A binder to this low-complexity protein from Cyanophyceae faces a mixed chemical problem: the site interleaves greasy side chains with acidic and basic ones, across helix and loops. Covering the former must not strand the latter without water or a partner.

Target sequence: MNGDMLLELYAKGERDFSFANLRGVNLSEVNLCGAIFTRADLVGANLTRTNLWGAKLNETDLTGATLWRANLVGATLHRAILNGAILIRANISQVDLQEAFLMRTDLRLADLTGANLTGANLTGSDLRYANLRLADMTGANLQLADFTGASLAETNLLQTNLIGESSQRRH

Starting nanobody (VHH): QLQLVESGGGLVQAGGSMRLSCAASGTISNLAVGWHRQAPGKQRELVAKIIGGFTGYDDSVKGRFTISRDNTKNTVYLQMNSLKVEDTAVYYCAARTPALIDYNYWGQGTQVTVSS

The two are predicted to dock like this:
Amino acid sequence: MNGDMLLELYAKGERDFSFANLRGVNLSEVNLCGAIFTRADLVGANLTRTNLWGAKLNETDLTGATLWRANLVGATLHRAILNGAILIRANISQVDLQEAFLMRTDLRLADLTGANLTGANLTGSDLRYANLRLADMTGANLQLADFTGASLAETNLLQTNLIGESSQRRH
Amino acid sequence: QLQLVESGGGLVQAGGSMRLSCAASGTISNLAVGWHRQAPGKQRELVAKIIGGFTGYDDSVKGRFTISRDNTKNTVYLQMNSLKVEDTAVYYCAARTPALIDYNYWGQGTQVTVSS
Repeated sequence: MNGDMLLELYAKGERDFSFANLRGVNLSEVNLCGAIFTRADLVGANLTRTNLWGAKLNETDLTGATLWRANLVGATLHRAILNGAILIRANISQVDLQEAFLMRTDLRLADLTGANLTGANLTGSDLRYANLRLADMTGANLQLADFTGASLAETNLLQTNLIGESSQRRH
Repeated sequence: QLQLVESGGGLVQAGGSMRLSCAASGTISNLAVGWHRQAPGKQRELVAKIIGGFTGYDDSVKGRFTISRDNTKNTVYLQMNSLKVEDTAVYYCAARTPALIDYNYWGQGTQVTVSS
């Protein structure tokens, strides 16, 4: 489906876009609050400044998507695939990212305040200057992640994998 | 109250084709309609849906299954091609209004058995 069809259905009250093929779609600067994208294909989609407040994105493929300044407050992304996605300055506070795949994800300046990242794979992610206050990262894979300038007050880092560089590299 | 009746199930060999029908007792043109399946010992899962002109498919059936709707007959179809043993399940037709998330009208189901 294309972006115009999605927006027409949304305007008519439809919220369930699960399984949708939205690969490479441009949905920038639109309001999609409460939309359901469970197991949708959003690979390479443009979601710049999109309002996704309260959206259901569980198991959604967002590989390489652009979410620059997107509003994801209250969204669920349990087991979502965000590998290589761009979330610079995104608001992902209070977001459920349990077991999400965030490998090589660009999270610079993102607001992750109170986010649930338990079991998430953040290998090689860029978290420079991100706000991680009160985030739960229990069991997250943080190998090669860059936390330079990040705010970590009250962040839960129990059971994280922060292996040094002696004979093994972090994942 | 809307009633949904599935038909067209049965036994088919792997690689074969089958078409399921879901006949509705009333107008379905304004409804979201989905095909769900439940394999033995598994949870029920949505595999295909139709909402207006939008069709969606689970990855397990994409490219093999096609959902369509005939509003003049109040009937939704599931064309299943290249069937696999893993497609063996009871198939359910379900409907809802677009404002609802959960399907609230359900058929009784039709068995599809794919033999190797």

All structures and outcomes here are computed, with no affinity measured. Numbering runs sequentially along each chain, not by an antibody scheme. Target residues are marked as such; all others are the binder's.

Initially, Phe54 nestles among target Met1, Leu9, Phe17 and Ala20, while Lys49, Asp58 and Arg96 form salt bridges. Each mutant is built from, and compared with, the baseline, the best design so far.

## Mutant 1

Do Ile51→Phe, Thr97→Gly, Ala99→Asn and Asn104→Asp leave the target bound more firmly?

Prediction: No, less firmly. Ile51 in CDR2 originally rests against target Glu14, while the three CDR3 residues make little contact. The mutant cannot be placed reliably, so the cause is unclear.

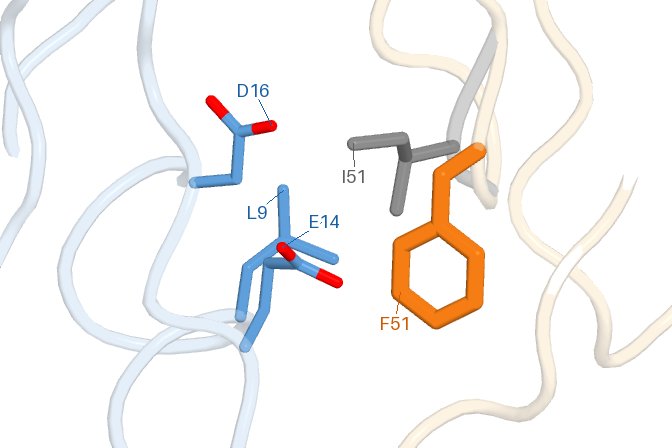
Ile51→Phe is overlaid on the baseline near target Leu9, Glu14 and Asp16, with the old side chain gray, the new orange and target residues blue. The close-ups each come from a single predicted structure, whose polar contacts are dashed; the text follows the consensus of the predictions, so the two can differ.

## Mutant 2

How does Phe54→Met with Tyr57→Leu stack up against the baseline?

Prediction: Behind it. CDR2 loses two rings, one in the hydrophobic patch and one grazing target Phe19. Poorer packing is plausible, but no dependable model shows it.

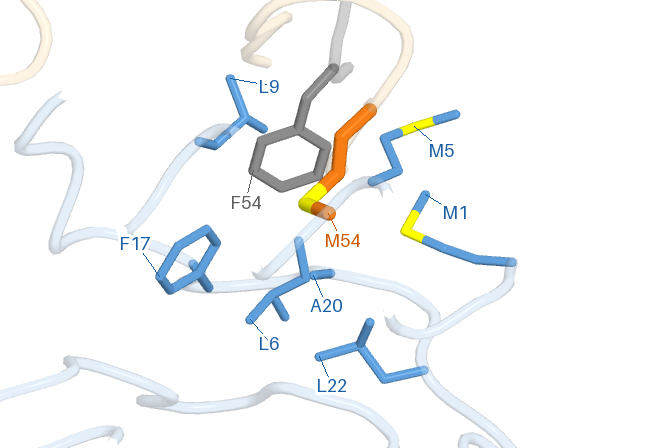
Phe54→Met is shown with target Met1, Leu9, Phe17 and Ala20.

## Mutant 3

Is Phe54→Ile with Pro98→Leu an improvement?

Prediction: Yes, a large one, making this the baseline. In CDR3, Leu98 lies against target Lys12, whereas proline only skims target Gly13 and Glu14. Ile54 shifts to target Met5 and Leu6, and Thr55 gains a backbone hydrogen bond with target Asn21, although links to target Asp16 (from Arg96) and Ile36 disappear. Leucine may suit lysine's hydrocarbon stem, but neither change is isolated.

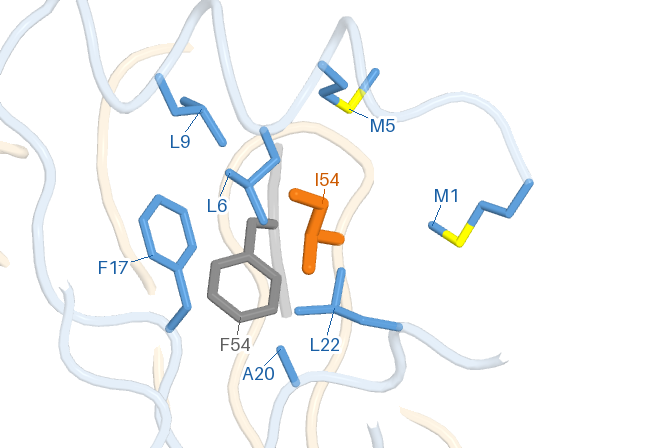
Phe54→Ile is shown with target Met1, Met5, Leu6 and Phe17.

## Mutant 4

Are Ile51→Val and Gly52→Glu likely to strengthen binding?

Prediction: No, they probably weaken it. Val51 keeps target Leu9 but loses target Glu14. Glu52 reaches target Leu9 and forms a salt bridge with target Lys12, yet sits near target Glu8, where repulsion may offset the gain.

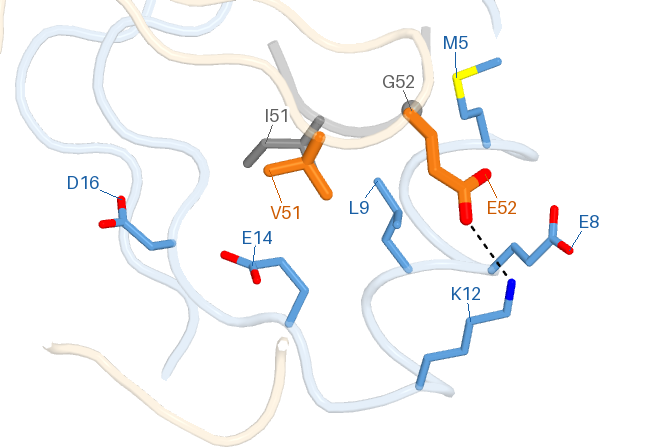
Ile51→Val and Gly52→Glu appear with target Glu8, Leu9, Lys12 and Glu14.

## Mutant 5

With Ile51→Val, Ile54→Phe, Leu98→Pro and Ala99→Gly, is the target held more firmly?

Prediction: No, less firmly. Phe54 recovers its original contacts, but Pro98 gives up target Lys12, Val51 misses target Leu9, and hydrogen bonds to target Ser18 and Asn21 are lost. Any of these losses could matter.

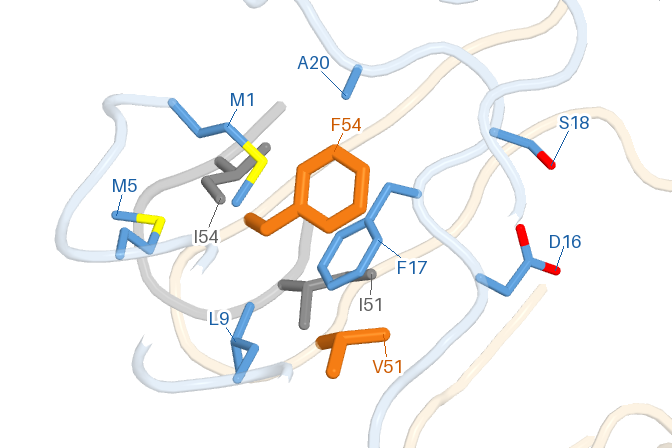
Ile54→Phe and Ile51→Val appear with target Met1, Leu9 and Phe17.

## Mutant 6

How does combining Ile51→Tyr, Gly53→Val, Ile54→Phe and Tyr57→Trp compare with the baseline?

Prediction: Far behind it. Every change enlarges a CDR2 residue, in a stretch that meets target Met5, Leu9 and Phe19. Crowding is a reasonable guess, though the new contacts are uncertain.

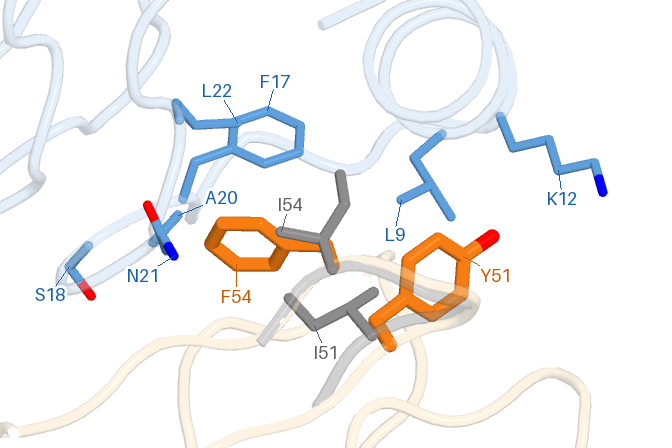
Ile54→Phe and Ile51→Tyr are overlaid on the baseline near target Leu9, Lys12 and Phe17.

## Mutant 7

Does Gly56→Ala improve on the baseline?

Prediction: No, it is a step backward. Alanine presses against target Phe19 and Ala20, which glycine only brushes. Added contact need not help: this CDR2 position may require glycine's small size or backbone freedom.

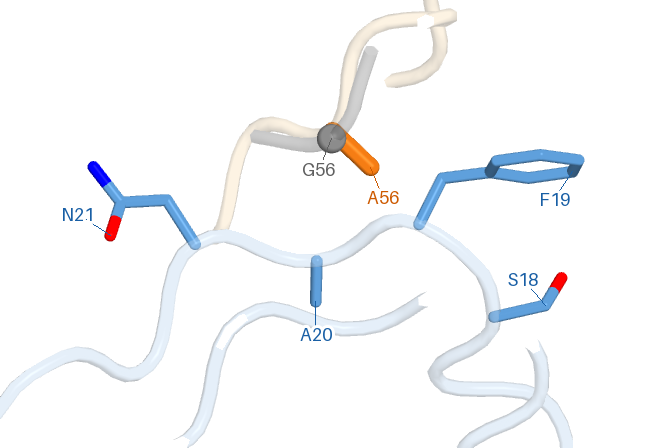
Gly56→Ala is shown with target Phe19, Ala20 and Asn21.

## Mutant 8

Is Ile54→Met likely to strengthen binding?

Prediction: No, it probably weakens it. Methionine trades target Met5 and Leu6 for target Met1, Phe17 and Ala20, and Thr55 loses its backbone hydrogen bond. Immobilizing a flexible side chain may also carry a cost.

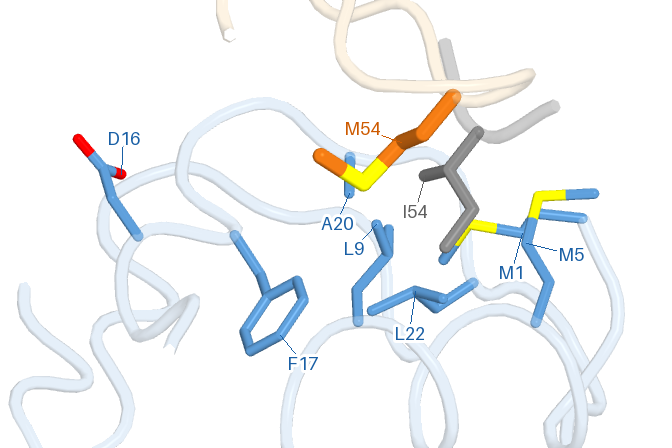
Ile54→Met is shown with target Met1, Met5, Phe17 and Ala20.

## Mutant 9

Do Ile51→Val, Ile54→Phe, Ala99→Thr and Ile101→Leu give a firmer hold?

Prediction: Yes, firmer, and all four carry forward. Phe54 reoccupies its original patch, Val51 retains target Leu9 and Glu14, and Thr99 stays peripheral. Leu101 restores contact with target Ile36, while Leu98 now spans target Lys12 and Glu14. The gain may reflect both loops packing well together.

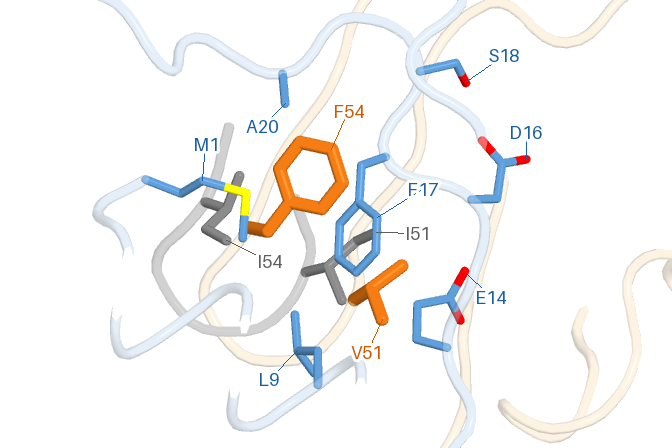
Ile54→Phe and Ile51→Val appear with target Leu9, Glu14 and Phe17.

## Mutant 10

Where does Phe54→Tyr with Leu98→Phe stand against the baseline?

Prediction: Far behind it. Both positions keep their partners; Tyr54 adds a hydrogen bond to the backbone of target Asp16, and Phe98 reaches target Leu9. These contacts do not explain the drop, though burying a hydroxyl or accommodating another ring could be costly.

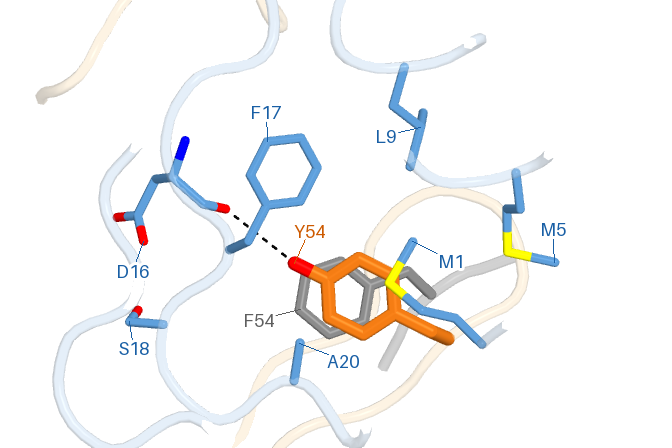
Phe54→Tyr is shown with target Leu9, Asp16 and Phe17.

## Mutant 11

Is Thr99→Ile an improvement?

Prediction: No, it is a setback. Either side chain merely grazes target Lys12 and Gly13, so contacts offer no explanation. Isoleucine may leave greasy surface exposed to water.

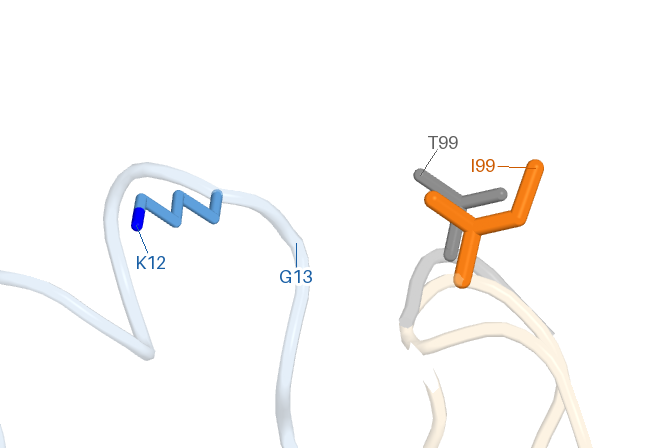
Thr99→Ile is shown with target Lys12 and Gly13.

## Mutant 12

Should Thr97→Asp with Leu98→Pro strengthen binding?

Prediction: No, it probably weakens it greatly. No trustworthy complex emerges. Proline removes the leucine lying along target Lys12 and Glu14, a plausible cause, but the new charge at position 97, previously without a steady partner, may contribute.

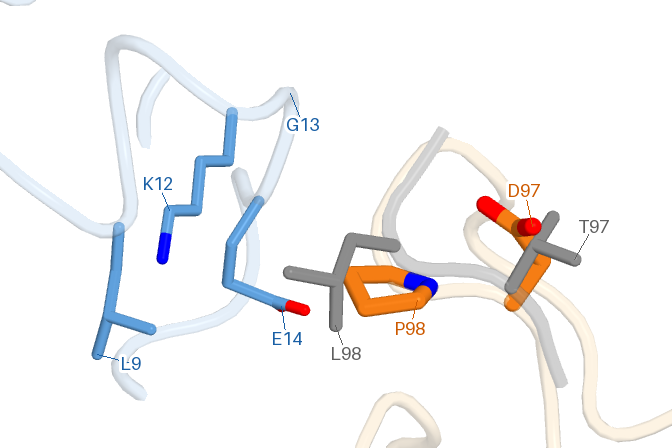
Leu98→Pro and Thr97→Asp appear with target Lys12, Gly13 and Glu14.

## Mutant 13

Do Gly56→Val, Arg96→Tyr, Leu98→Thr and Leu101→Tyr leave the target more firmly bound?

Prediction: No, much less firmly. The changes remove the arginine paired with target Glu14, replace leucines touching target Lys12 and Ile36, and enlarge position 56. With the mutant's placement unresolved, blame cannot be divided.

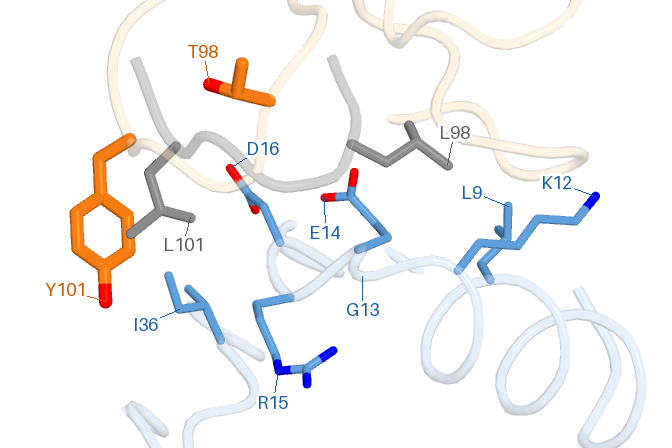
Leu98→Thr and Leu101→Tyr are overlaid on the baseline near target Lys12, Glu14 and Ile36.

## Mutant 14

How do Gly52→Met, Gly53→Leu, Thr55→Ile and Leu100→Ser stack up?

Prediction: Roughly level, so the baseline stays. Met52 gains contact with target Leu9 and Leu53 with target Met5, but Val51 loses target Leu9, perhaps cancelling the benefit. Positions 55 and 100 remain without steady partners.

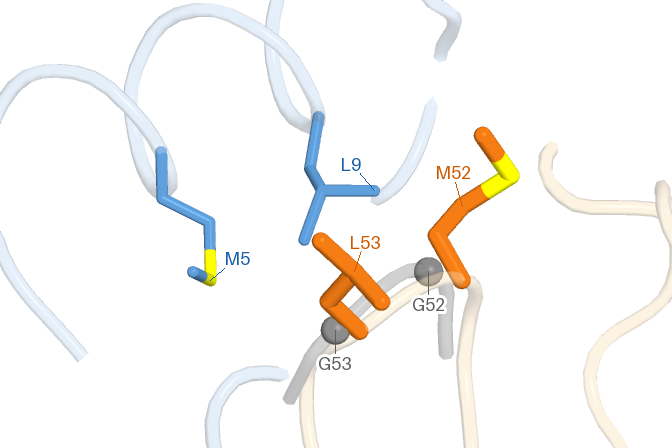
Gly52→Met and Gly53→Leu appear with target Met5 and Leu9.

## Mutant 15

Does Tyr57→Ile improve binding?

Prediction: No, it is a step backward. Both residues hardly reach target Phe19, leaving the result unexplained by contacts. Tyrosine might help shape CDR2.

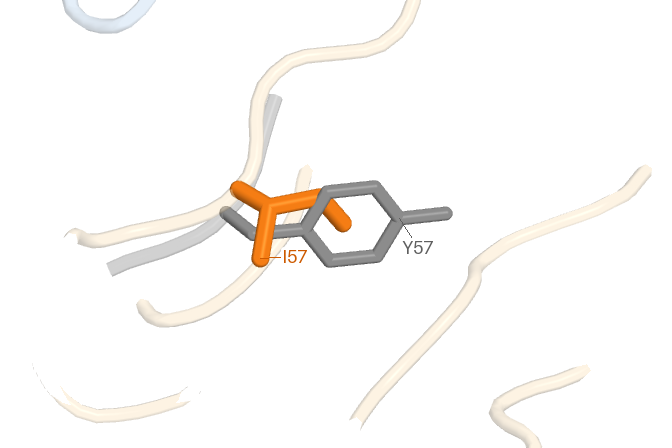
Tyr57→Ile is shown with no target residue close enough to draw.

## Mutant 16

Is Gly52→Glu likely to strengthen binding?

Prediction: Yes, likely, and it is kept. Where glycine has no steady contact, glutamate lays its stem against target Leu9 and pairs its charge with target Lys12, although Val51 loses target Glu14. Unlike in mutant 4, no close approach to target Glu8 appears, suggesting that the surrounding residues decide whether this charge helps.

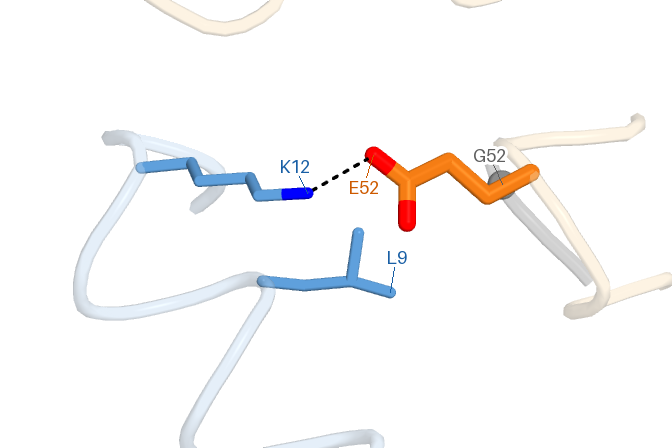
Gly52→Glu is shown with target Leu9 and Lys12.

## What the target wants

Mutant 16 is the overall best, predicted to bind far better than the start through a confidently modelled interface. It carries Ile51→Val, Gly52→Glu, Pro98→Leu, Ala99→Thr and Ile101→Leu.

Final sequence: QLQLVESGGGLVQAGGSMRLSCAASGTISNLAVGWHRQAPGKQRELVAKIVEGFTGYDDSVKGRFTISRDNTKNTVYLQMNSLKVEDTAVYYCAARTLTLLDYNYWGQGTQVTVSS

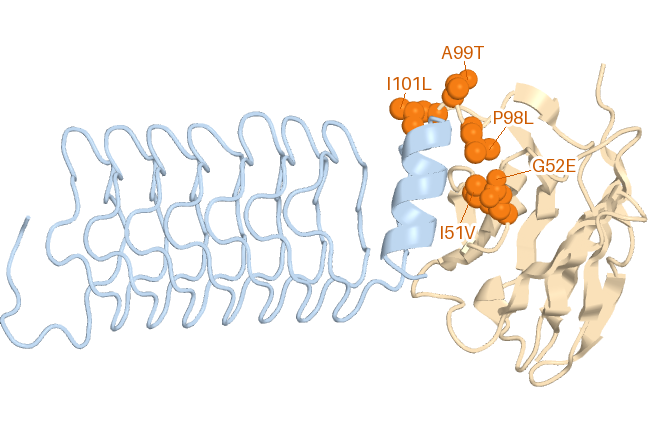
The final complex shows the target in pale blue, the binder in pale orange and side chains differing from the start as orange spheres.

The predictions favor hydrophobic contacts flanked by matched charges. Phe54 fills the patch around target Phe17, Val51 meets target Leu9, and leucines 46, 98 and 101 cover target Phe19, Lys12 and Ile36, respectively. Basic Lys49 and Arg96 pair with target Asp16 and Glu14, and acidic Glu52 and Asp58 with target Lys12 and Arg39. Positions 46, 49 and 58 are never varied, and among the retained changes only Gly52→Glu is introduced alone.

The predictions also favor keeping Gly56, Tyr57 and Thr99 despite their scant contact. They argue against methionine at 54 and, from combined changes only, against tyrosine at 54, aromatic rings at 51 and replacing Leu98.